The target is an RNA-binding protein from Hyphomicrobiales: MARQRERTDPPEPASPARQRIDLFIWHARFLRSRSAAADLVRKGHVRVNALRVTQPGHSLKTGDVLTLALPGRTWIVRVEAFSERRGPAEAGLALYTRLDAAMDATSA

The starting binder is an antibody Fv, made of a VH and a VL chain: VH: QVQLQQPGAELVKPGASVKVSCKASGYTSSLPAFYWVKQRPGQGLEWIGRIATLFGVANYNQKFKGKATLTVDKSSSTAYMQLSSLTSEDSAVYYCAIQLDLDSSYLEYWGQGTSVTVSS VL: DIVMTQSQKFMSTSVGDRVSVTCKASQNVLNALAWYQQKPGQSPKALIYSASNRASGVPDRFTGSGSGTDFTLTISNVQSEDLAEYFCQQLFSITGTFGAGTKLELK

Computed backbone of the complex, before any changes:
Amino acid sequence: MARQRERTDPPEPASPARQRIDLFIWHARFLRSRSAAADLVRKGHVRVNALRVTQPGHSLKTGDVLTLALPGRTWIVRVEAFSERRGPAEAGLALYTRLDAAMDATSA
Amino acid sequence: QVQLQQPGAELVKPGASVKVSCKASGYTSSLPAFYWVKQRPGQGLEWIGRIATLFGVANYNQKFKGKATLTVDKSSSTAYMQLSSLTSEDSAVYYCAIQLDLDSSYLEYWGQGTSVTVSS
Amino acid sequence: DIVMTQSQKFMSTSVGDRVSVTCKASQNVLNALAWYQQKPGQSPKALIYSASNRASGVPDRFTGSGSGTDFTLTISNVQSEDLAEYFCQQLFSITGTFGAGTKLELK
């Protein structure tokens, strides 16, 4: 019976310091494809720190505040981190903080 | 019950470094963020930095860049703050605090604080 | 950085009074605003989150109000155990800045 080799955990990869806005929107799972994320940006449905951004390659940093005018609702989120890949749903939720979540609580 | 345990006191010499631990227990969330806050005697609260547990991403108050270094050990649920090149200005109580729900805007639980005294 | 201003450093009150502690942000922080109570020798205790929600175990005599830039913590029917220092904090930005504090004192 082969023994499972004891693994020394590698250092977790450093979160990138910056990331393109289309990648971030896709990695955070706001939209199902990167091309949809790029289209959202090109159509002027995204603001970064209150300023409209139309370039899908716009470089984000942690702490940036995004306004995303998505179909059916608008989201206001703060960027917390960047991932190197689009991961599972829990990893996507960890990339941002929803700044307007308490406003939804008053409607319930 | 969420608990944050910090050492009570650290006595250190000028020019040295100190590493303050903050061990968290009693929570089930996988997405906590640890915050570090400085309070000098008779003064207010000053944010030092935060570290998100999942990705290990640290963000700092510009005033503390180069002074403070934040790390986290996910396996032990322990956050660390290292203060380097200590001077008397660094003598203070240092709190760790935890934001369990990133969508709730507050630091819900606080450690009891670590009193760092820098003396020759 | 977002500057949080608590214009009153001290406020005098009596048991049974109603007092209001104010906090002003240098920019719109939506409702990402918390209030903390700190008694001498103790760590801060969360009172209010997201501008108006009481934290667990906080008596209903503590009420948070406001949004955007102007926020108020109101303490109705002040009790002797409410004599403490009160801090606001914004959590709209990652920097999470605090106000300088307001100390509530007995007349």
């Amino acid at each position: 019976m082969a023994r499972q080799r004891e693994r020394t955990d590698p250092p977790e990869p450093a979160s990138p310091a910056r990331q393109r806005i289309d990648l971030f929107i896709w990695h955070a799972r706001f939209l199902r494809s990167r091309s949809a994320a790029a289209d959202l940006v090109r159509k002027g449905h995204v603001r970064v720190n209150a300023l409209r951004v139309t370039q899908p390659g716009h470089s984000l940093k942690t702490g940036d505040v995004l306004t995303l005018a998505l179909p059916g609702r608008t989201w206001i989120v703060r960027v917390e981190a960047f991932s190197e890949r689009r991961g599972p749903a829990e990893a996507g939720l960890a990339l941002y903080t929803r700044l307007d979540a308490a406003m939804d609580a008053t409607s319930a | 019950q969420v608990q944050l345990q910090q050492p009570g006191a650290e006595l250190v010499k000028p020019g040295a470094s100190v590493k303050v631990s903050c061990k968290a227990s009693g929570y089930t969330s996988s997405l906590p963020a640890f915050y570090w806050v400085k309070q000098r005697p008779g003064q207010g609260l000053e944010w030092i930095g935060r570290i998100a547990t999942l990705f290990g991403v640290a963000n700092y108050n510009q005033k503390f860049k180069g002074k403070a270094t934040l790390t986290v050990d996910k396996s032990s649920s322990t956050a660390y703050m290292q203060l380097s090149s200590l001077t008397s200005e660094d003598s203070a109580v240092y709190y760790c605090a935890i934001q369990l729900d990133l969508d709730s805007s507050y630091l819900e639980y606080w450690g009891q604080g670590t009193s760092v005294t820098v003396s020759s | 950085d977002i500057v949080m201003t608590q214009s009153q450093k001290f406020m005098s009150t009596s048991v049974g009074d109603r007092v209001s502690v104010t906090c002003k942000a240098s920019q719109n922080v939506l409702n990402a605003l918390a209030w903390y109570q700190q008694k001498p020798g103790q760590s801060p205790k969360a009172l209010i989150y997201s501008a108006s929600n009481r934290a667990s175990g906080v008596p209903d005599r503590f009420t948070g109000s406001g949004s955007g830039t102007d926020f108020t913590l109101t303490i109705s029917n002040v009790q002797s155990e409410d004599l403490a220092e009160y801090f606001c904090q914004q959590l709209f930005s990652i920097t999470g800045t605090f106000g300088a504090g307001t100390k509530l004192e007995l007349k």

Residues are numbered sequentially along each chain. Binder residues are labelled VH or VL, and all others belong to the target. The structures and binding effects described here are computed predictions, not experimental results.

The site spans strands, helices and loops. VH Leu31 and VH Phe55 rest on helical Ala94, with the latter also covering Ala81 and Leu95. VL Leu30 and VL Phe92 meet a hydrophobic patch of Val65, Ile76 and Leu99, while the CDR-L3 backbone hydrogen-bonds to Arg78. VH Asp103 bonds to the Arg98 backbone and VH Asn59 to Thr62. Salt bridges join VH Arg50 to Glu80 and VH Lys74 to Glu12. Each design is built on the best so far, called the reference, and compared with it.

For binding to the target, VH Leu102→Phe in CDR-H3 is predicted to be detrimental. The leucine only grazes Thr97. With phenylalanine, the binder shifts and this position makes a backbone hydrogen bond to Arg98, but VH Asp103 loses its own. New CDR-H2 contacts with Glu80, Ser83 and Ala91 apparently do not compensate.

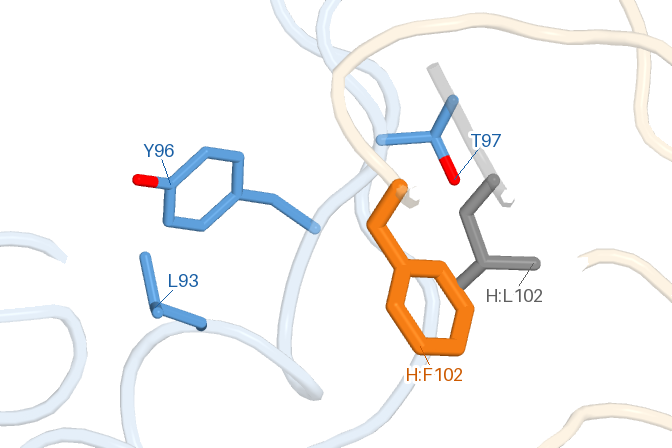
VH Leu102→Phe near Leu93, Tyr96 and Thr97, with the old side chain gray, the new one orange and target residues blue. In every panel, a dashed line is a polar contact in that particular model; the text counts only contacts that most of the models share.

In terms of predicted binding, the combination of VH Leu31→Phe, VH Phe55→Asp and VL Ser93→Tyr is a large step backward. The model cannot place this design reliably, so its contacts are unknown. Putting a charge where VH Phe55 covers Ala81, Ala94 and Leu95 is a plausible cause, although either of the bulkier replacements could contribute.

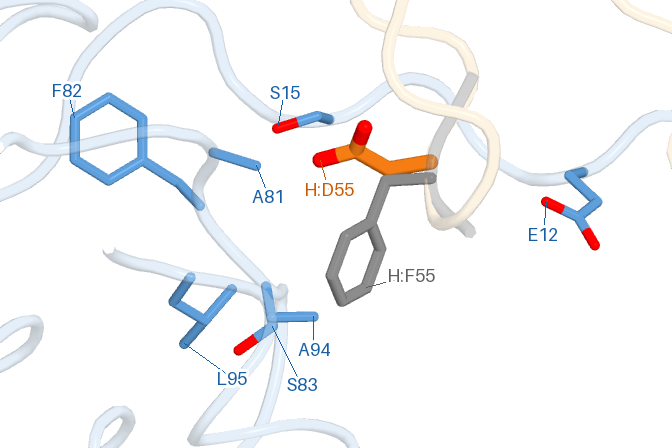
VH Phe55→Asp, overlaid on the reference pose, near Ala81, Ala94 and Leu95.

According to the structural model, VH Leu54→Glu in CDR-H2 decreases binding. The leucine lightly touches Glu12 and Ala94, and the glutamate keeps only the faint contact with Ala94. The pose moves, and neighboring VH Phe55 comes off that alanine. A carboxylate probably suits this small nonpolar surface poorly.

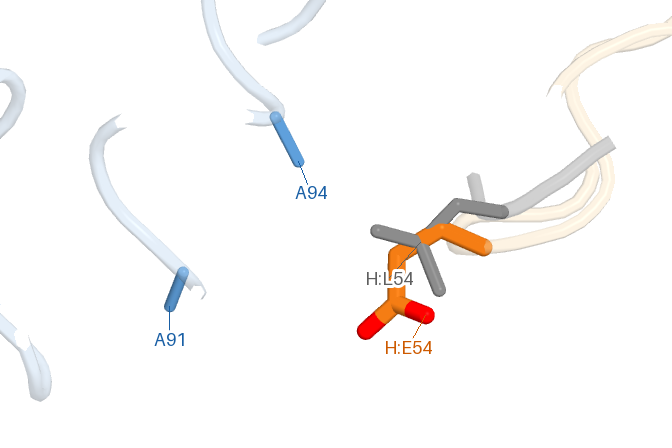
VH Leu54→Glu beside Ala91 and Ala94.

Set against the reference, the VL Ser50→Tyr design is expected to bind more weakly. In CDR-L2, the serine just brushes Ala102, whereas the tyrosine lies against Ala101 and hydrogen-bonds to the Arg98 backbone. VL Ser93 also gains a backbone bond to Arg78. However, the binder shifts, VH Asp103 loses its bond to Arg98 and VL Leu30 leaves Leu99. The ring seems to earn its contacts at the expense of existing ones.

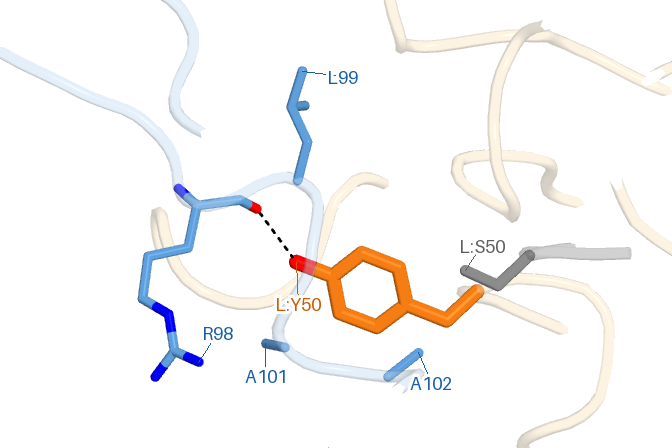
VL Ser50→Tyr near Arg98, Leu99, Ala101 and Ala102.

The computed verdict on VH Leu54→Tyr is improved binding. Where leucine hardly reaches the target, tyrosine lies across Glu90, Ala91 and Ala94, and VH Phe55 adds a contact with Ser83. Alanines leave a helix surface open to close approach, which likely favors a broad, flat ring. This design becomes the reference.

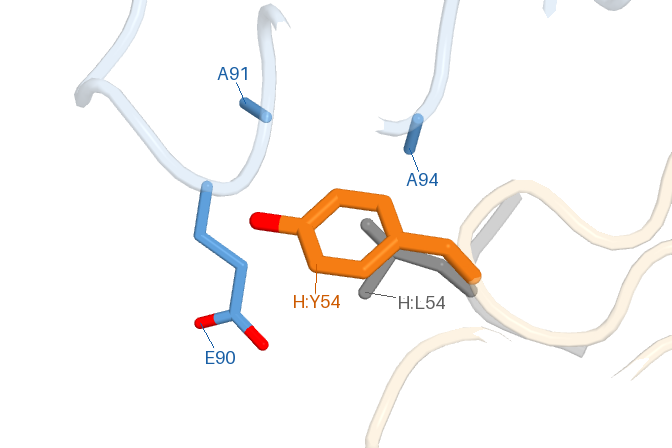
VH Leu54→Tyr with Glu90, Ala91 and Ala94.

The VL Phe92→Thr change in CDR-L3 is predicted to hurt binding. Phenylalanine fits against Val65 and Leu99 and bonds through its backbone to Arg78, while threonine only skims all three. VH Leu102 gains Ala94, but several VH contacts vanish, including the bond to Arg98. Threonine is probably too short and polar to cover the patch.

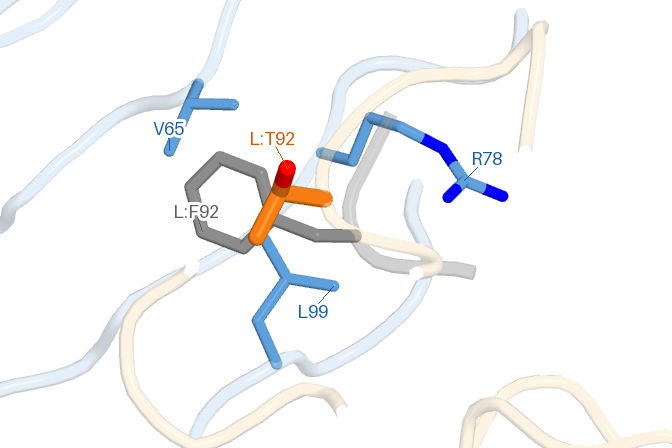
VL Phe92→Thr near Val65, Arg78 and Leu99.

For binding, the trio of VH Leu102→Met, VL Leu30→Ile and VL Ser52→Ile is detrimental in the model. The backbone bond from VH position 102 moves from Thr97 to Arg98 as the pose shifts, and VH Asp103 lets go of Arg98, although VH Gln99 picks up Thr97. VL Ile30 keeps Ile76 and Leu99 but loses Met103. VL position 52 makes no lasting contact either way. The loss cannot be assigned to any one mutation.

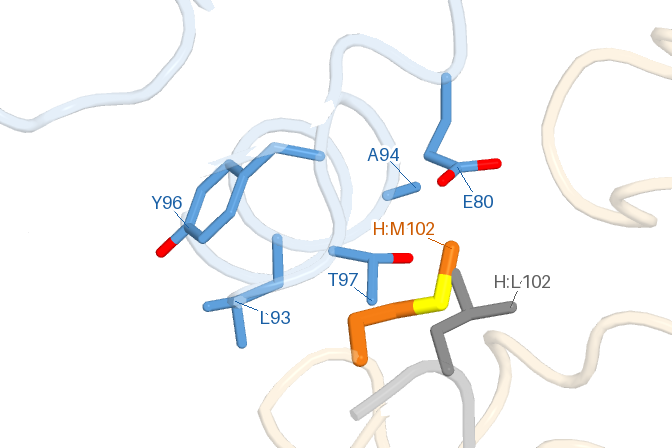
VH Leu102→Met near Glu80, Ala94 and Thr97.

In terms of predicted binding, VH Ser105→Phe in CDR-H3 is an improvement over the reference. The serine has no stable partner, but phenylalanine reaches Thr97 and Leu99, and VH Leu102 also settles against Thr97. Burying more nonpolar surface seems to outweigh the loss of the Glu12 salt bridge and of VH Asp103's packing against Arg98. The reference now carries both VH Tyr54 and VH Phe105.

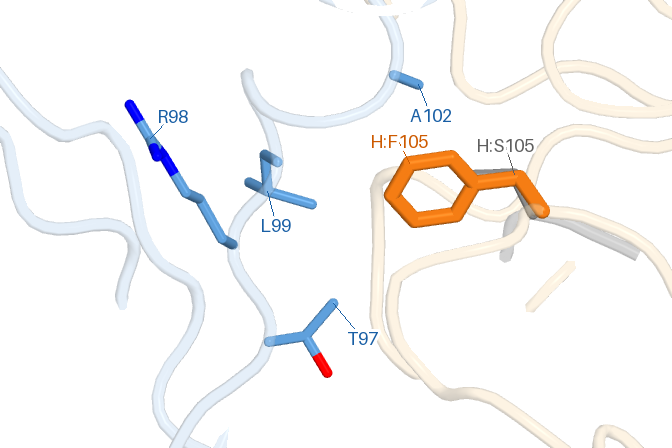
VH Ser105→Phe near Thr97, Arg98, Leu99 and Ala102.

According to the model, VH Phe105→Asp sharply decreases binding. The ring that covers Thr97 and Leu99 is gone, and no dependable complex emerges. Earlier designs dock with serine here, so the missing ring is unlikely to be the whole explanation. A charge beside Leu99, which would have to shed water to be buried, may add a penalty of its own.

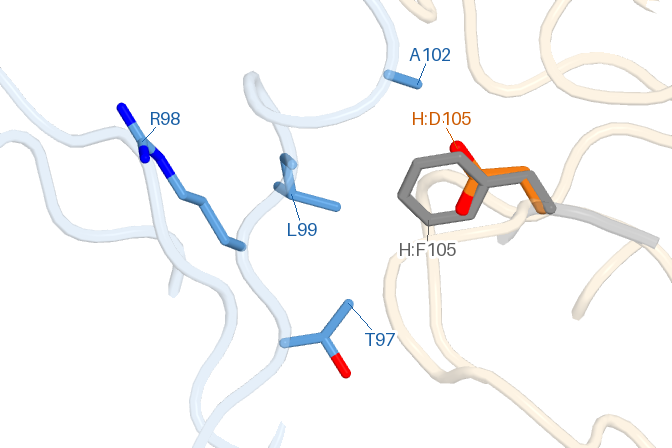
VH Phe105→Asp, overlaid on the reference pose, near Thr97 and Leu99.

Compared with the reference, the VH Tyr54→Met design is expected to bind much more weakly. Methionine retains Ala91 and Ala94 but misses Glu90. VH Leu31 also loses Leu93, and VH Phe55 gives up Ala94 while gaining Ser15. Taken with the leucine and glutamate results, this suggests that the rigid ring supplies something that length or hydrophobicity alone cannot.

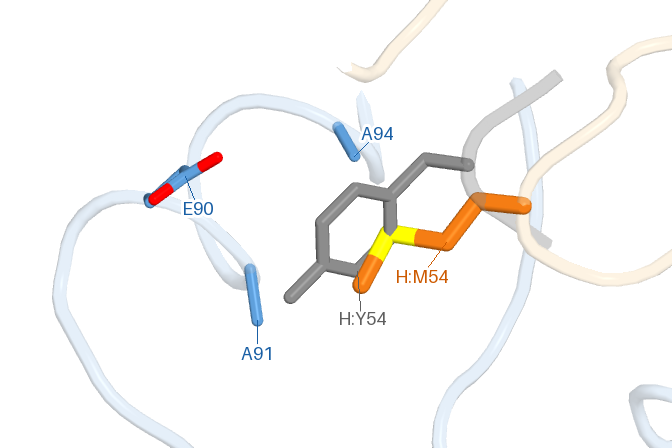
VH Tyr54→Met beside Glu90, Ala91 and Ala94.

The computed verdict on VH Ser30→Tyr in CDR-H1 is essentially unchanged binding. Serine hydrogen-bonds to Glu90, whereas tyrosine leans against it, and VH Leu102 loses its packing with Thr97. The exchange appears roughly even, and the reference keeps its serine.

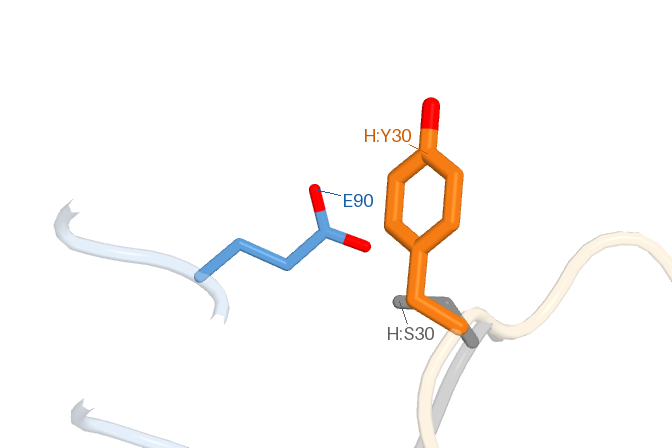
VH Ser30→Tyr next to Glu90.

Together, VH Arg50→His, VH Leu102→Phe and VL Phe92→Leu are predicted to hurt binding badly. Histidine gives up the Glu80 salt bridge but also removes a positive charge close to Arg78. VH Phe102 trades Glu80 for Ala94 while keeping Thr97. VL Leu92 holds Leu99 and the Arg78 bond but misses Val65, and VL Ile94 gains Thr62. The earlier single mutations at VH 102 and VL 92 make those positions suspects, without proving either responsible.

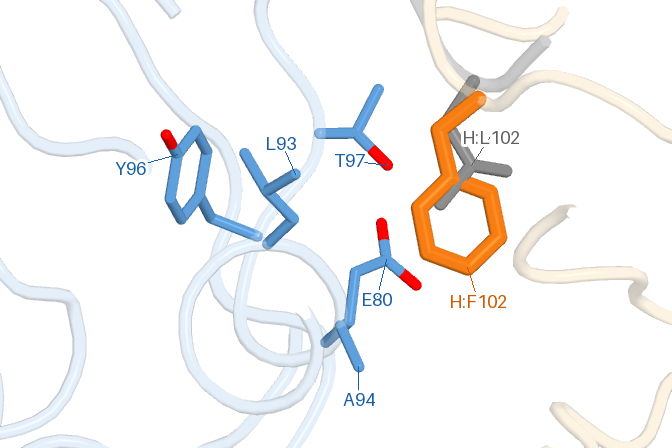
VH Leu102→Phe near Glu80, Ala94 and Thr97.

For binding to the target, VH Phe55→Tyr is about neutral in the model. The ring still covers Ala81, Ser83, Ala94 and Leu95, and the new residue adds a hydrogen bond to the Ala91 backbone. Meanwhile, VH Leu31 loses Leu93 and VH Leu102 loses Thr97, perhaps cancelling that gain. Phenylalanine stays in the reference.

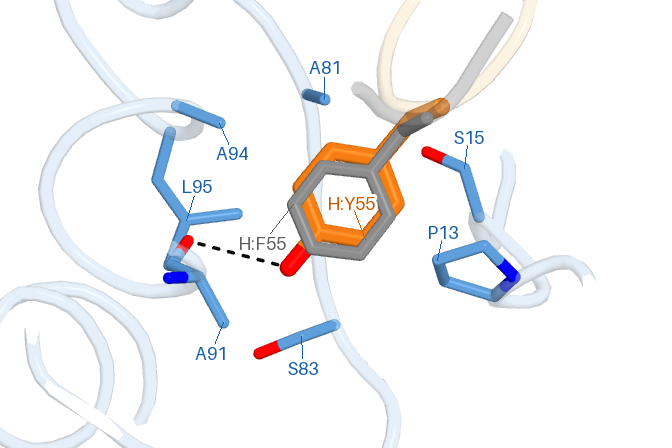
VH Phe55→Tyr near Ala81, Ser83, Ala91, Ala94 and Leu95.

In terms of predicted binding, combining VH Asn59→Tyr, VH Leu102→Met and VL Leu30→Ala is a major step backward. VH Tyr59 loses the hydrogen bond to Thr62, and VH Met102 only brushes Glu80 and Thr97. Where VL Leu30 covers Ile76, Leu99 and Met103, alanine scarcely reaches Leu99, and VL Phe92 slips off Val65 as well. All three positions lose contact, so each may share in the decline.

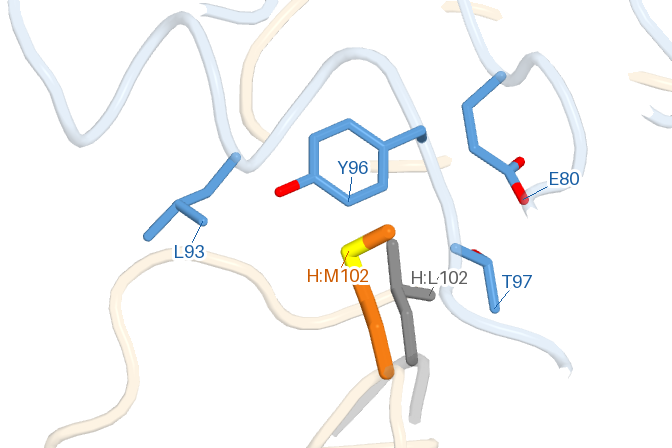
VH Leu102→Met near Glu80 and Thr97.

According to the structural model, the combination of VH Arg50→His, VH Asp103→Asn and VL Asn31→Ser increases binding. Histidine again sheds both the Glu80 salt bridge and the likely repulsion from Arg78. VH Asn103 preserves the Arg98 backbone bond and adds Ala101, while the smaller VL Ser31 sits closely against Ala102. VH Phe105 gains Ala101, VL Ser50 gains Ala102 and VH Phe55 gains Ala91, although VH Leu102 loses Thr97. A closer fit along these alanines may explain the result, but no mutation can be credited alone. All three are kept.

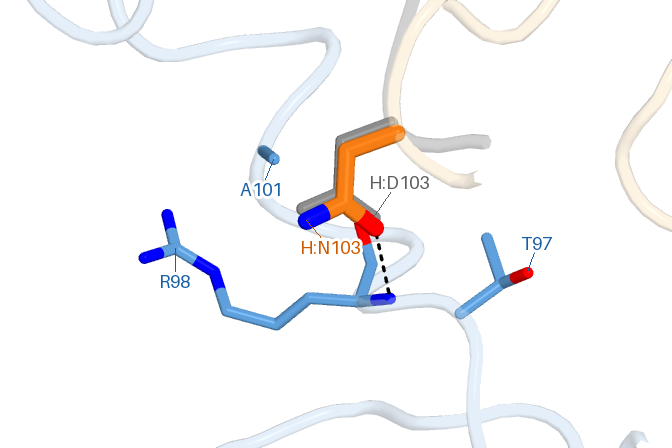
VH Asp103→Asn near Thr97, Arg98 and Ala101.

This last design is the best overall, with a confidently modelled interface and far better predicted binding than the start. It carries VH Arg50→His, VH Leu54→Tyr, VH Asp103→Asn, VH Ser105→Phe and VL Asn31→Ser.

Its sequence is: VH: QVQLQQPGAELVKPGASVKVSCKASGYTSSLPAFYWVKQRPGQGLEWIGHIATYFGVANYNQKFKGKATLTVDKSSSTAYMQLSSLTSEDSAVYYCAIQLDLNSFYLEYWGQGTSVTVSS VL: DIVMTQSQKFMSTSVGDRVSVTCKASQNVLSALAWYQQKPGQSPKALIYSASNRASGVPDRFTGSGSGTDFTLTISNVQSEDLAEYFCQQLFSITGTFGAGTKLELK

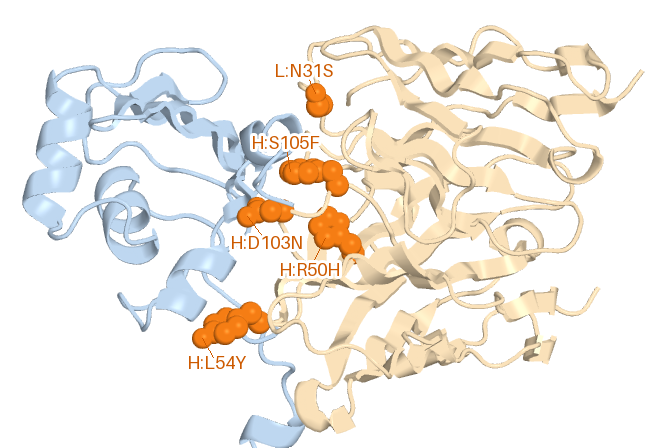
The final complex, with the target pale blue, the binder pale orange and the mutated side chains as orange spheres.

For this target, the predictions favor aromatic rings on two largely nonpolar surfaces. One centers on Ala91 and Ala94, covered by tyrosine at VH 54 and phenylalanine or tyrosine at VH 55, with VH Leu31 alongside. The other surrounds Leu99, met by phenylalanines at VH 105 and VL 92 and by VL Leu30. Serines at VL 31 and VL 50 fit against Ala102, and leucine remains preferred at VH 102. The favored designs also keep hydrogen bonds from VH 103 to the Arg98 backbone, from CDR-L3 to Arg78 and from VH Asn59 to Thr62, whereas the original salt bridges appear dispensable.

The predictions argue against acidic side chains at VH 54 and VH 105, and probably VH 55, against shrinking the residues that cover the hydrophobic patches, and against added bulk at VH 102 or VL 50. A new contact is most promising when it fills unused space and leaves the binder's pose intact.